Substitutions in a nanobody against a DUF2283 protein

The starting design was a nanobody modelled against a DUF2283 domain-containing protein from a Planctomycetota bacterium, with CDR2 lying along a target strand and the framework against the target's proline-rich tail.

Target: MRILYDRQTDTAYLLLSDDAEKSRTHACDPIDVNGEINLDFGPDGELIGLEVQQARRMLPADLLATAEKKRISSRIAPPSVPPPMT

Starting nanobody: QVQLQESGGGLVQAGGSLRLSCAASGNTDNISDVGWYRQAPGKERELVAGIFNYSIKMYADSVKGRFTISRDNAKNTVYLQMNSLKPEDTAVYYCAVTVDGEDDDDDPPYYWGQGTQVTVSS

Backbone model:
């Protein structure tokens, strides 16, 4: 299991599987979990990852201290500009 | 900074297969996201397949089951295996990568290749 932490957005991603394919995302009810937690599932219905926002509040500090400091992509977006010609 | 070179495009009959390669060079140590995009004439560029957050694969609905993205970190190379090709897959295919910034850029730019033409004849 790898834990990624984006210091700029205070977002953590818990990678539960290597080399996984994402099929769908379930957004937890923000009132029920008092925050924003998104669950990523693979095509066979397995949980492959968790996105946790406000990670300093939502995760144990000792767990977050082990995280790799990385930027986290939370969505696919098309580029807004054409590829550079250089 | 990262330089990308696509290869493996060409002309193929419908139902055929091609394997695209994207070789990365330069400062490749922190490539976090990699993807293949395509642009057909008169259309907007679209994501075809990507590997995000170092390991999570995603595919456009139109290619699921036919295309497979993979990555060889030892060779700094990303592949797109394209099977059961259709004329609608005809496009220029681009690879792109994101590199983790050191501390605090909000939107690090994608580094893009120059593209490789894929043409699928009926």
């Amino acid at each position: 299991m790898r834990i990624l932490y984006d210091r700029q957005t205070d977002t953590a991603y818990l990678l539960l599987s290597d080399d996984a394919e994402k099929s769908r995302t379930h957004a937890c009810d923000p009132i029920d979990v008092n925050g924003e937690i998104n669950l990523d599932f693979g095509p066979d219905g397995e949980l492959i990852g968790l996105e946790v926002q406000q990670a300093r509040r939502m995760l144990p500090a000792d767990l977050l201290a082990t995280a790799e400091k990385k930027r986290i992509s939370s969505r696919i977006a098309p580029p807004s500009v054409p590829p550079p010609m250089t | 900074q990262v330089q990308l070179q696509e290869s493996g495009g060409g002309l193929v009959q419908a139902g055929g297969s091609l394997r695209l390669s994207c070789a990365a060079s330069g400062n490749t140590d922190n490539i976090s996201d990699v993807g293949w995009y395509r642009q057909a004439p008169g259309k907007e560029r679209e994501l075809v397949a990507g590997i995000f957050n170092y390991s999570i694969k995603m595919y456009a609905d139109s290619v699921k089951g036919r295309f497979t993205i993979s990555r060889d970190n030892a060779k700094n190379t990303v592949y797109l295996q394209m099977n059961s090709l259709k004329p609608e897959d005809t496009a220029v295919y681009y690879c792109a990568v994101t590199v983790d910034g050191e501390d605090d850029d909000d939107d690090p730019p994608y580094y893009w290749g120059q593209g490789t033409q894929v043409t699928v004849s009926s």

Numbering is sequential along each chain, with no antibody scheme, and residues belong to the binder unless marked as the target's. K57 paired its backbone with target A20 and K22, while I56 rested on target Y13, L15 and K22. Y54 and D100 met target K70, and framework Y37, R45 and W112 covered target P79, P82 and P83. All structures and binding effects here were computed, and experiments might show otherwise.

1. With N53->V + S55->T, predicted interaction with the target was favoured, and this became the baseline. In CDR2, position 53 traded a hydrogen bond to the target S73 backbone for packing on target Y13, while 55 stayed peripheral. The pose shifted: Y54 gained target L4 but lost its hydrogen bond to target K70, and K57 left target E21. Valine plausibly suited the aromatic surface, though neither substitution was tested alone.

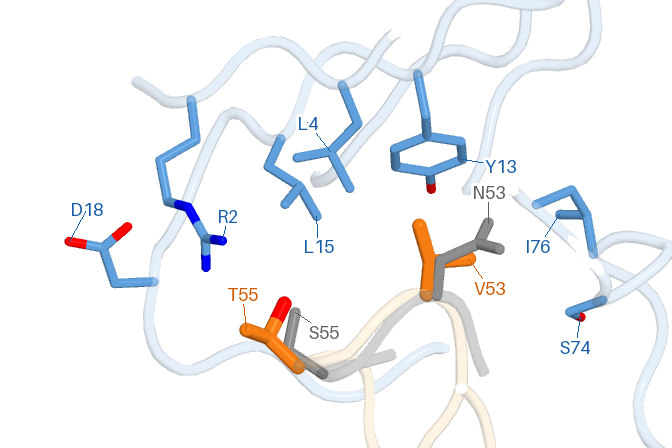
N53->V + S55->T near target Y13 and L15, with old side chains gray, new ones orange and target residues blue. Here and below, any dashes link polar atoms that lie close in one sampled model; a bond that most other predictions lack is treated as absent in the text.

2. Carrying T55->F + I56->L, the binder was predicted to bind far less readily. I56 had nestled among target Y13, L15, K22 and I48, and the candidate could not be placed reliably. Either altered branching there or a bulky ring next door may have spoiled the fit.

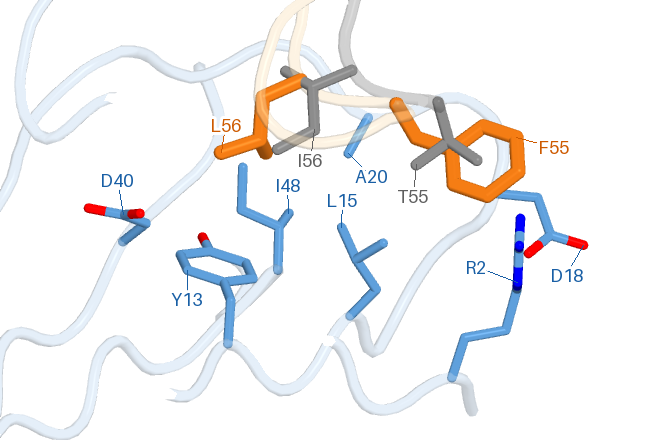
T55->F + I56->L near target Y13, L15 and I48.

3. F52->I made the binder more potent in the predictions and was kept. The phenylalanine had leaned on target S74, whereas isoleucine met target K22 and I76. A compact aliphatic group probably fitted better against the lysine's methylenes and the target isoleucine.

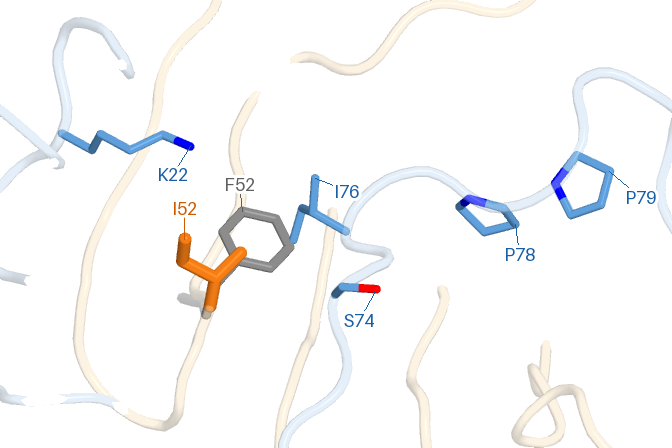
F52->I near target K22, S74 and I76.

4. Against the baseline, S32->I + Y59->L + D107->S was computed as about equivalent and was not kept. I32 in CDR1 gained packing along target R71 to S73, L59 largely let go of target E21, and 107 stayed unengaged. Gain and loss may have cancelled.

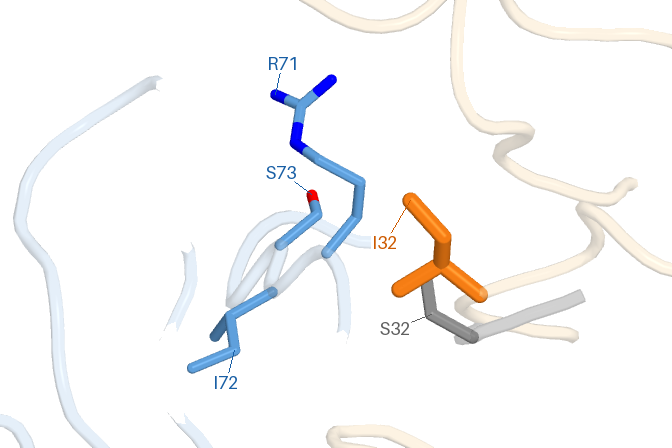
S32->I beside target R71, I72 and S73.

5. Under K57->D + D100->F + D107->I, predicted binding was strongly disfavoured, with no dependable pose. The salt bridge from D100 in CDR3 to target R71 was necessarily lost. Aspartate, a poor strand former, may also have unsettled the backbone pairing at 57, but the causes could not be separated.

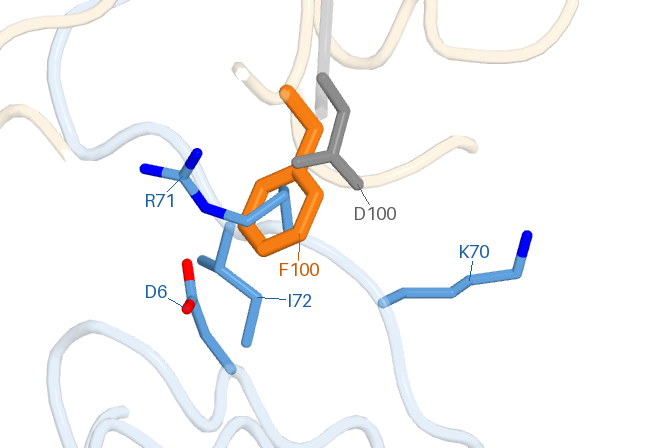
D100->F laid onto the earlier design's pose, near target D6, K70, R71 and I72.

6. The D33->Y + Y59->N candidate was expected to bind much less readily. D33 had grazed target S73, R75 and I76, and tyrosine found no lasting partner. N59 hydrogen-bonded to target E21 in place of ring packing, and W112 lost target P83, suggesting that the disturbance reached the framework.

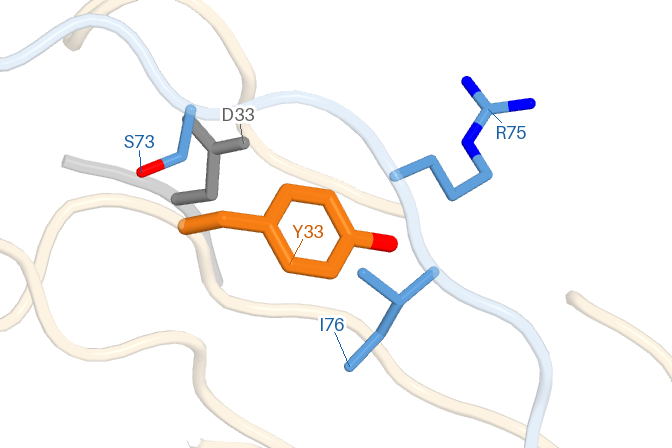
D33->Y near target S73, R75 and I76.

7. S32->G + V53->L + Y110->D left predicted potency about equal, and the baseline stood. In a shifted pose, L53 added target L4, K70 and I72 to its contacts, and D33 formed a salt bridge with target K70. Perhaps offsetting this, position 110 lost target P78, I52 lost target K22, and Y54 lost a hydrogen bond to the target R71 backbone.

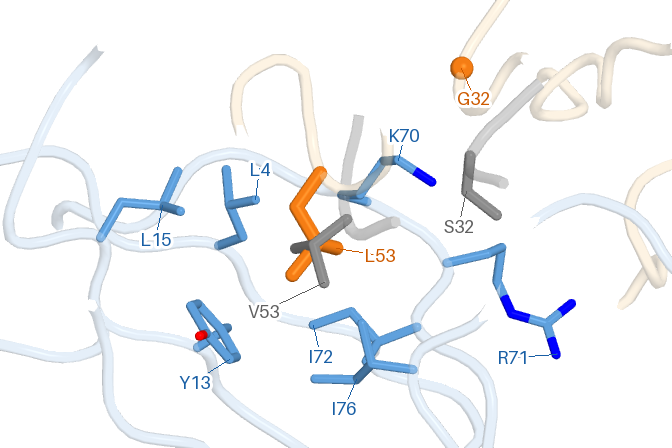
V53->L + S32->G near target L4, Y13, K70 and I72.

8. Y54->W + Y59->P + D107->K came out far worse in the modelling and gave no trustworthy pose. Tryptophan lacks the hydroxyl with which Y54 probably bonded to the target R71 backbone. Proline removed the ring lying on target E21 and may have distorted the binder's strand.

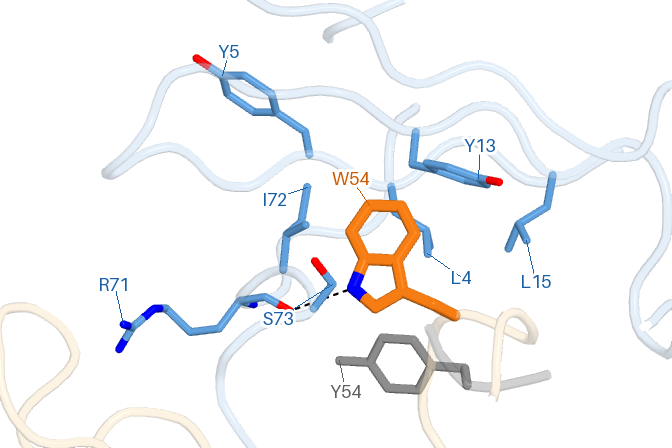
Y54->W near target L4, Y13 and R71.

9. With I52->V + V53->A, the modelled interaction was heavily disfavoured, and the binder's placement became uncertain. Both side chains shrank, presumably leaving too little to cover target K22, I76 and Y13.

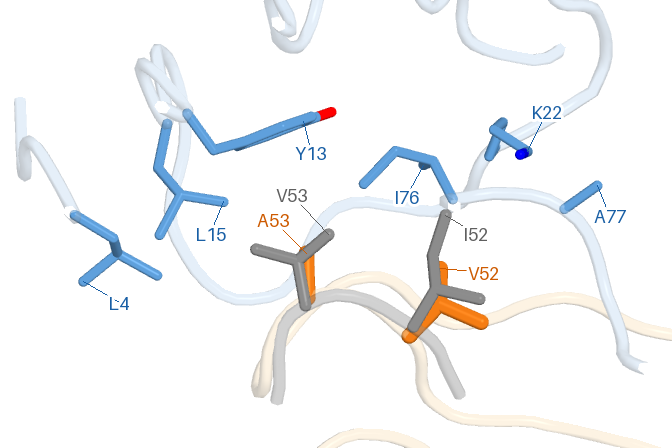
I52->V + V53->A near target Y13, K22 and I76.

10. Given T98->V, the binder was predicted to bind much as before, so threonine stayed. Replacing hydroxyl with methyl turned a glancing contact with target S73 into packing, and framework L47 reached target P78. These additions apparently counted for little.

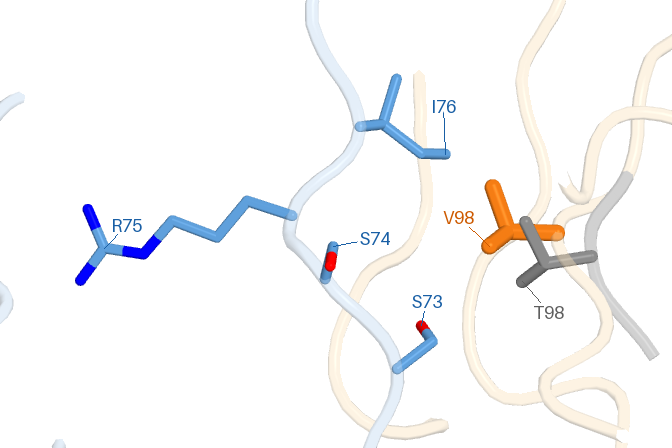
T98->V near target S73 and R75.

11. I52->L + V53->I + D107->S lowered predicted potency. L52 held target I76, but both it and M58 lost target K22. I53 still lay on target Y13, and 107 remained free. Poorer packing around the target lysine was a plausible cause.

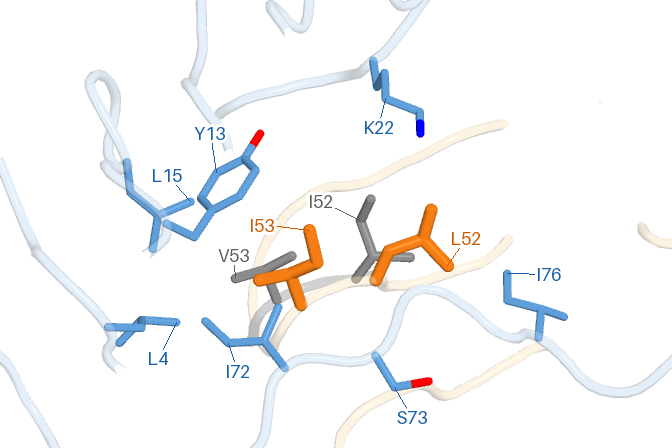
I52->L + V53->I near target Y13, K22 and I76.

12. Compared with the baseline, I52->W + G101->I was computed to be worse. Tryptophan left target K22 and I76 to lie against target Y13 and R75 and hydrogen-bond to target S73. Y54 lost its bond to target R71, which 101 still only brushed. The new contacts seemingly did not repay the old.

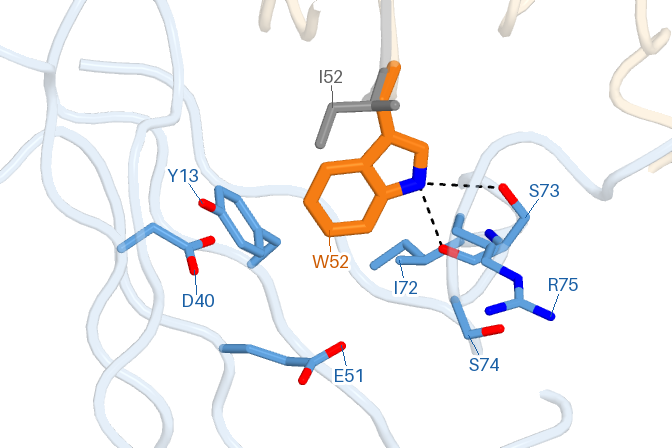
I52->W near target Y13, S73 and R75.

13. Under S32->G + D100->F + Y110->D, predicted binding was favoured, and all three entered the baseline. D100 had bridged to target R71 but sat near the like-charged target D6. Phenylalanine removed that charge and spread across target R71, I72 and S73. G32 and D110 made no lasting contact, so the packing on target P78 was given up. F100 was the likeliest contributor, though it was not isolated and had not rescued candidate 5.

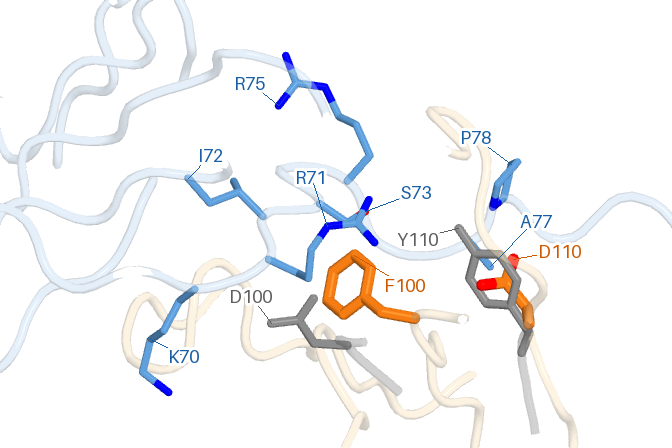
D100->F + Y110->D near target R71, I72, S73 and P78.

14. With M58->I + T98->V + E102->D, the binder was expected to bind as before, and none was kept. Isoleucine preserved methionine's packing on target K22, while 98 and 102 hardly engaged the target in either form.

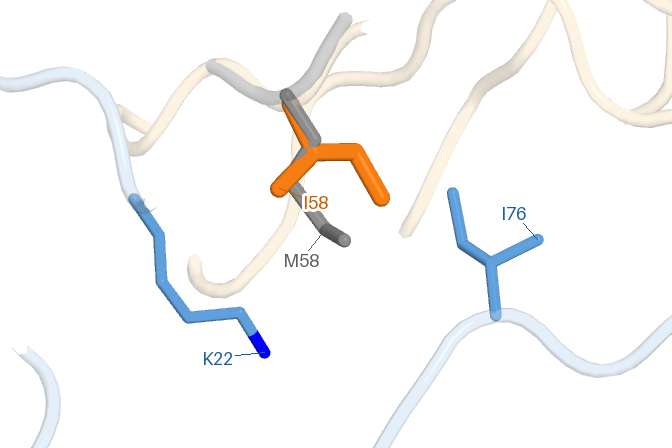
M58->I beside target K22 and I76.

15. V53->I + F100->D rendered the binder less potent in the predictions. I53 added target L15, but aspartate retained only target R71, losing target I72 and S73. This supported a role for the ring, although I53, also present in candidate 11, could have shared the blame.

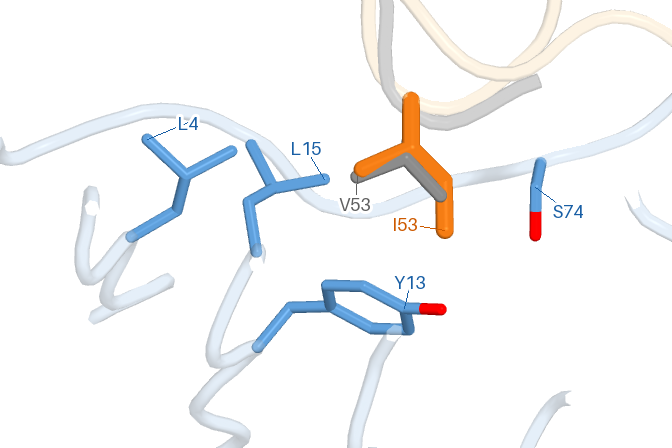
V53->I near target Y13 and L15.

16. M58->I + E102->D + D106->E was modelled as roughly equivalent, leaving the baseline unchanged. I58 reached target I76 as well as K22, but Y37 lost target P79. The two acidic swaps conserved charge at the fringe of the interface, where little effect would be expected.

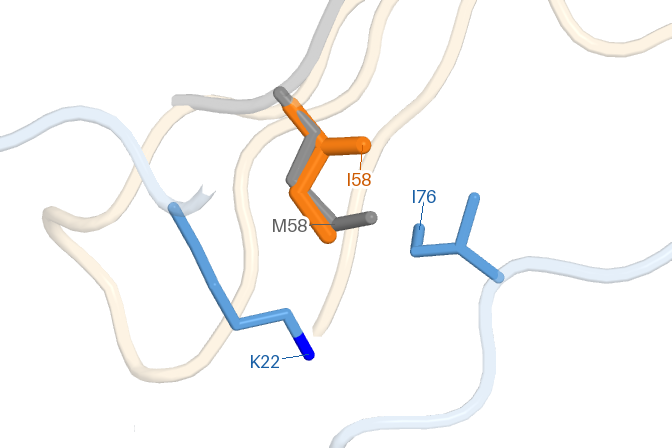
M58->I near target K22 and I76.

The best design overall was candidate 13, carrying S32->G + F52->I + N53->V + S55->T + D100->F + Y110->D. It was predicted to bind far better than the start, with moderate confidence in its interface.

Final nanobody: QVQLQESGGGLVQAGGSLRLSCAASGNTDNIGDVGWYRQAPGKERELVAGIIVYTIKMYADSVKGRFTISRDNAKNTVYLQMNSLKPEDTAVYYCAVTVFGEDDDDDPPDYWGQGTQVTVSS

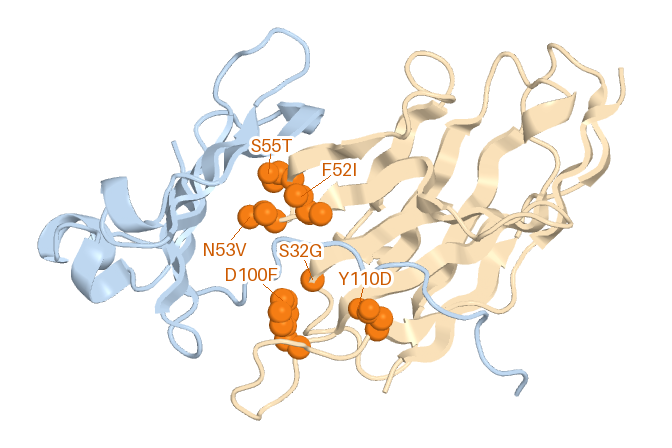
The final complex, with the target pale blue, the binder pale orange and side chains that differ from the start as orange spheres.

The predictions favoured a closely fitted, largely hydrophobic CDR2: isoleucine at 52 against target K22 and I76, valine at 53 on target Y13, Y54 bonded to the target R71 backbone, and I56 among target Y13, L15 and I48. K57 supplied strand pairing, 58 accepted methionine or isoleucine, and Y59 covered target E21. Beyond CDR2, the preferred design laid an aromatic ring at 100 along target R71 to S73 and kept Y37, R45 and W112 on the target prolines.

The changes to avoid were large rings at 52, shrinking 52 and 53 together, and the combinations that altered 54, 56 or 57 or put asparagine or proline at 59. Most of these warnings came from grouped substitutions, and only I52 was shown by itself to improve predicted binding.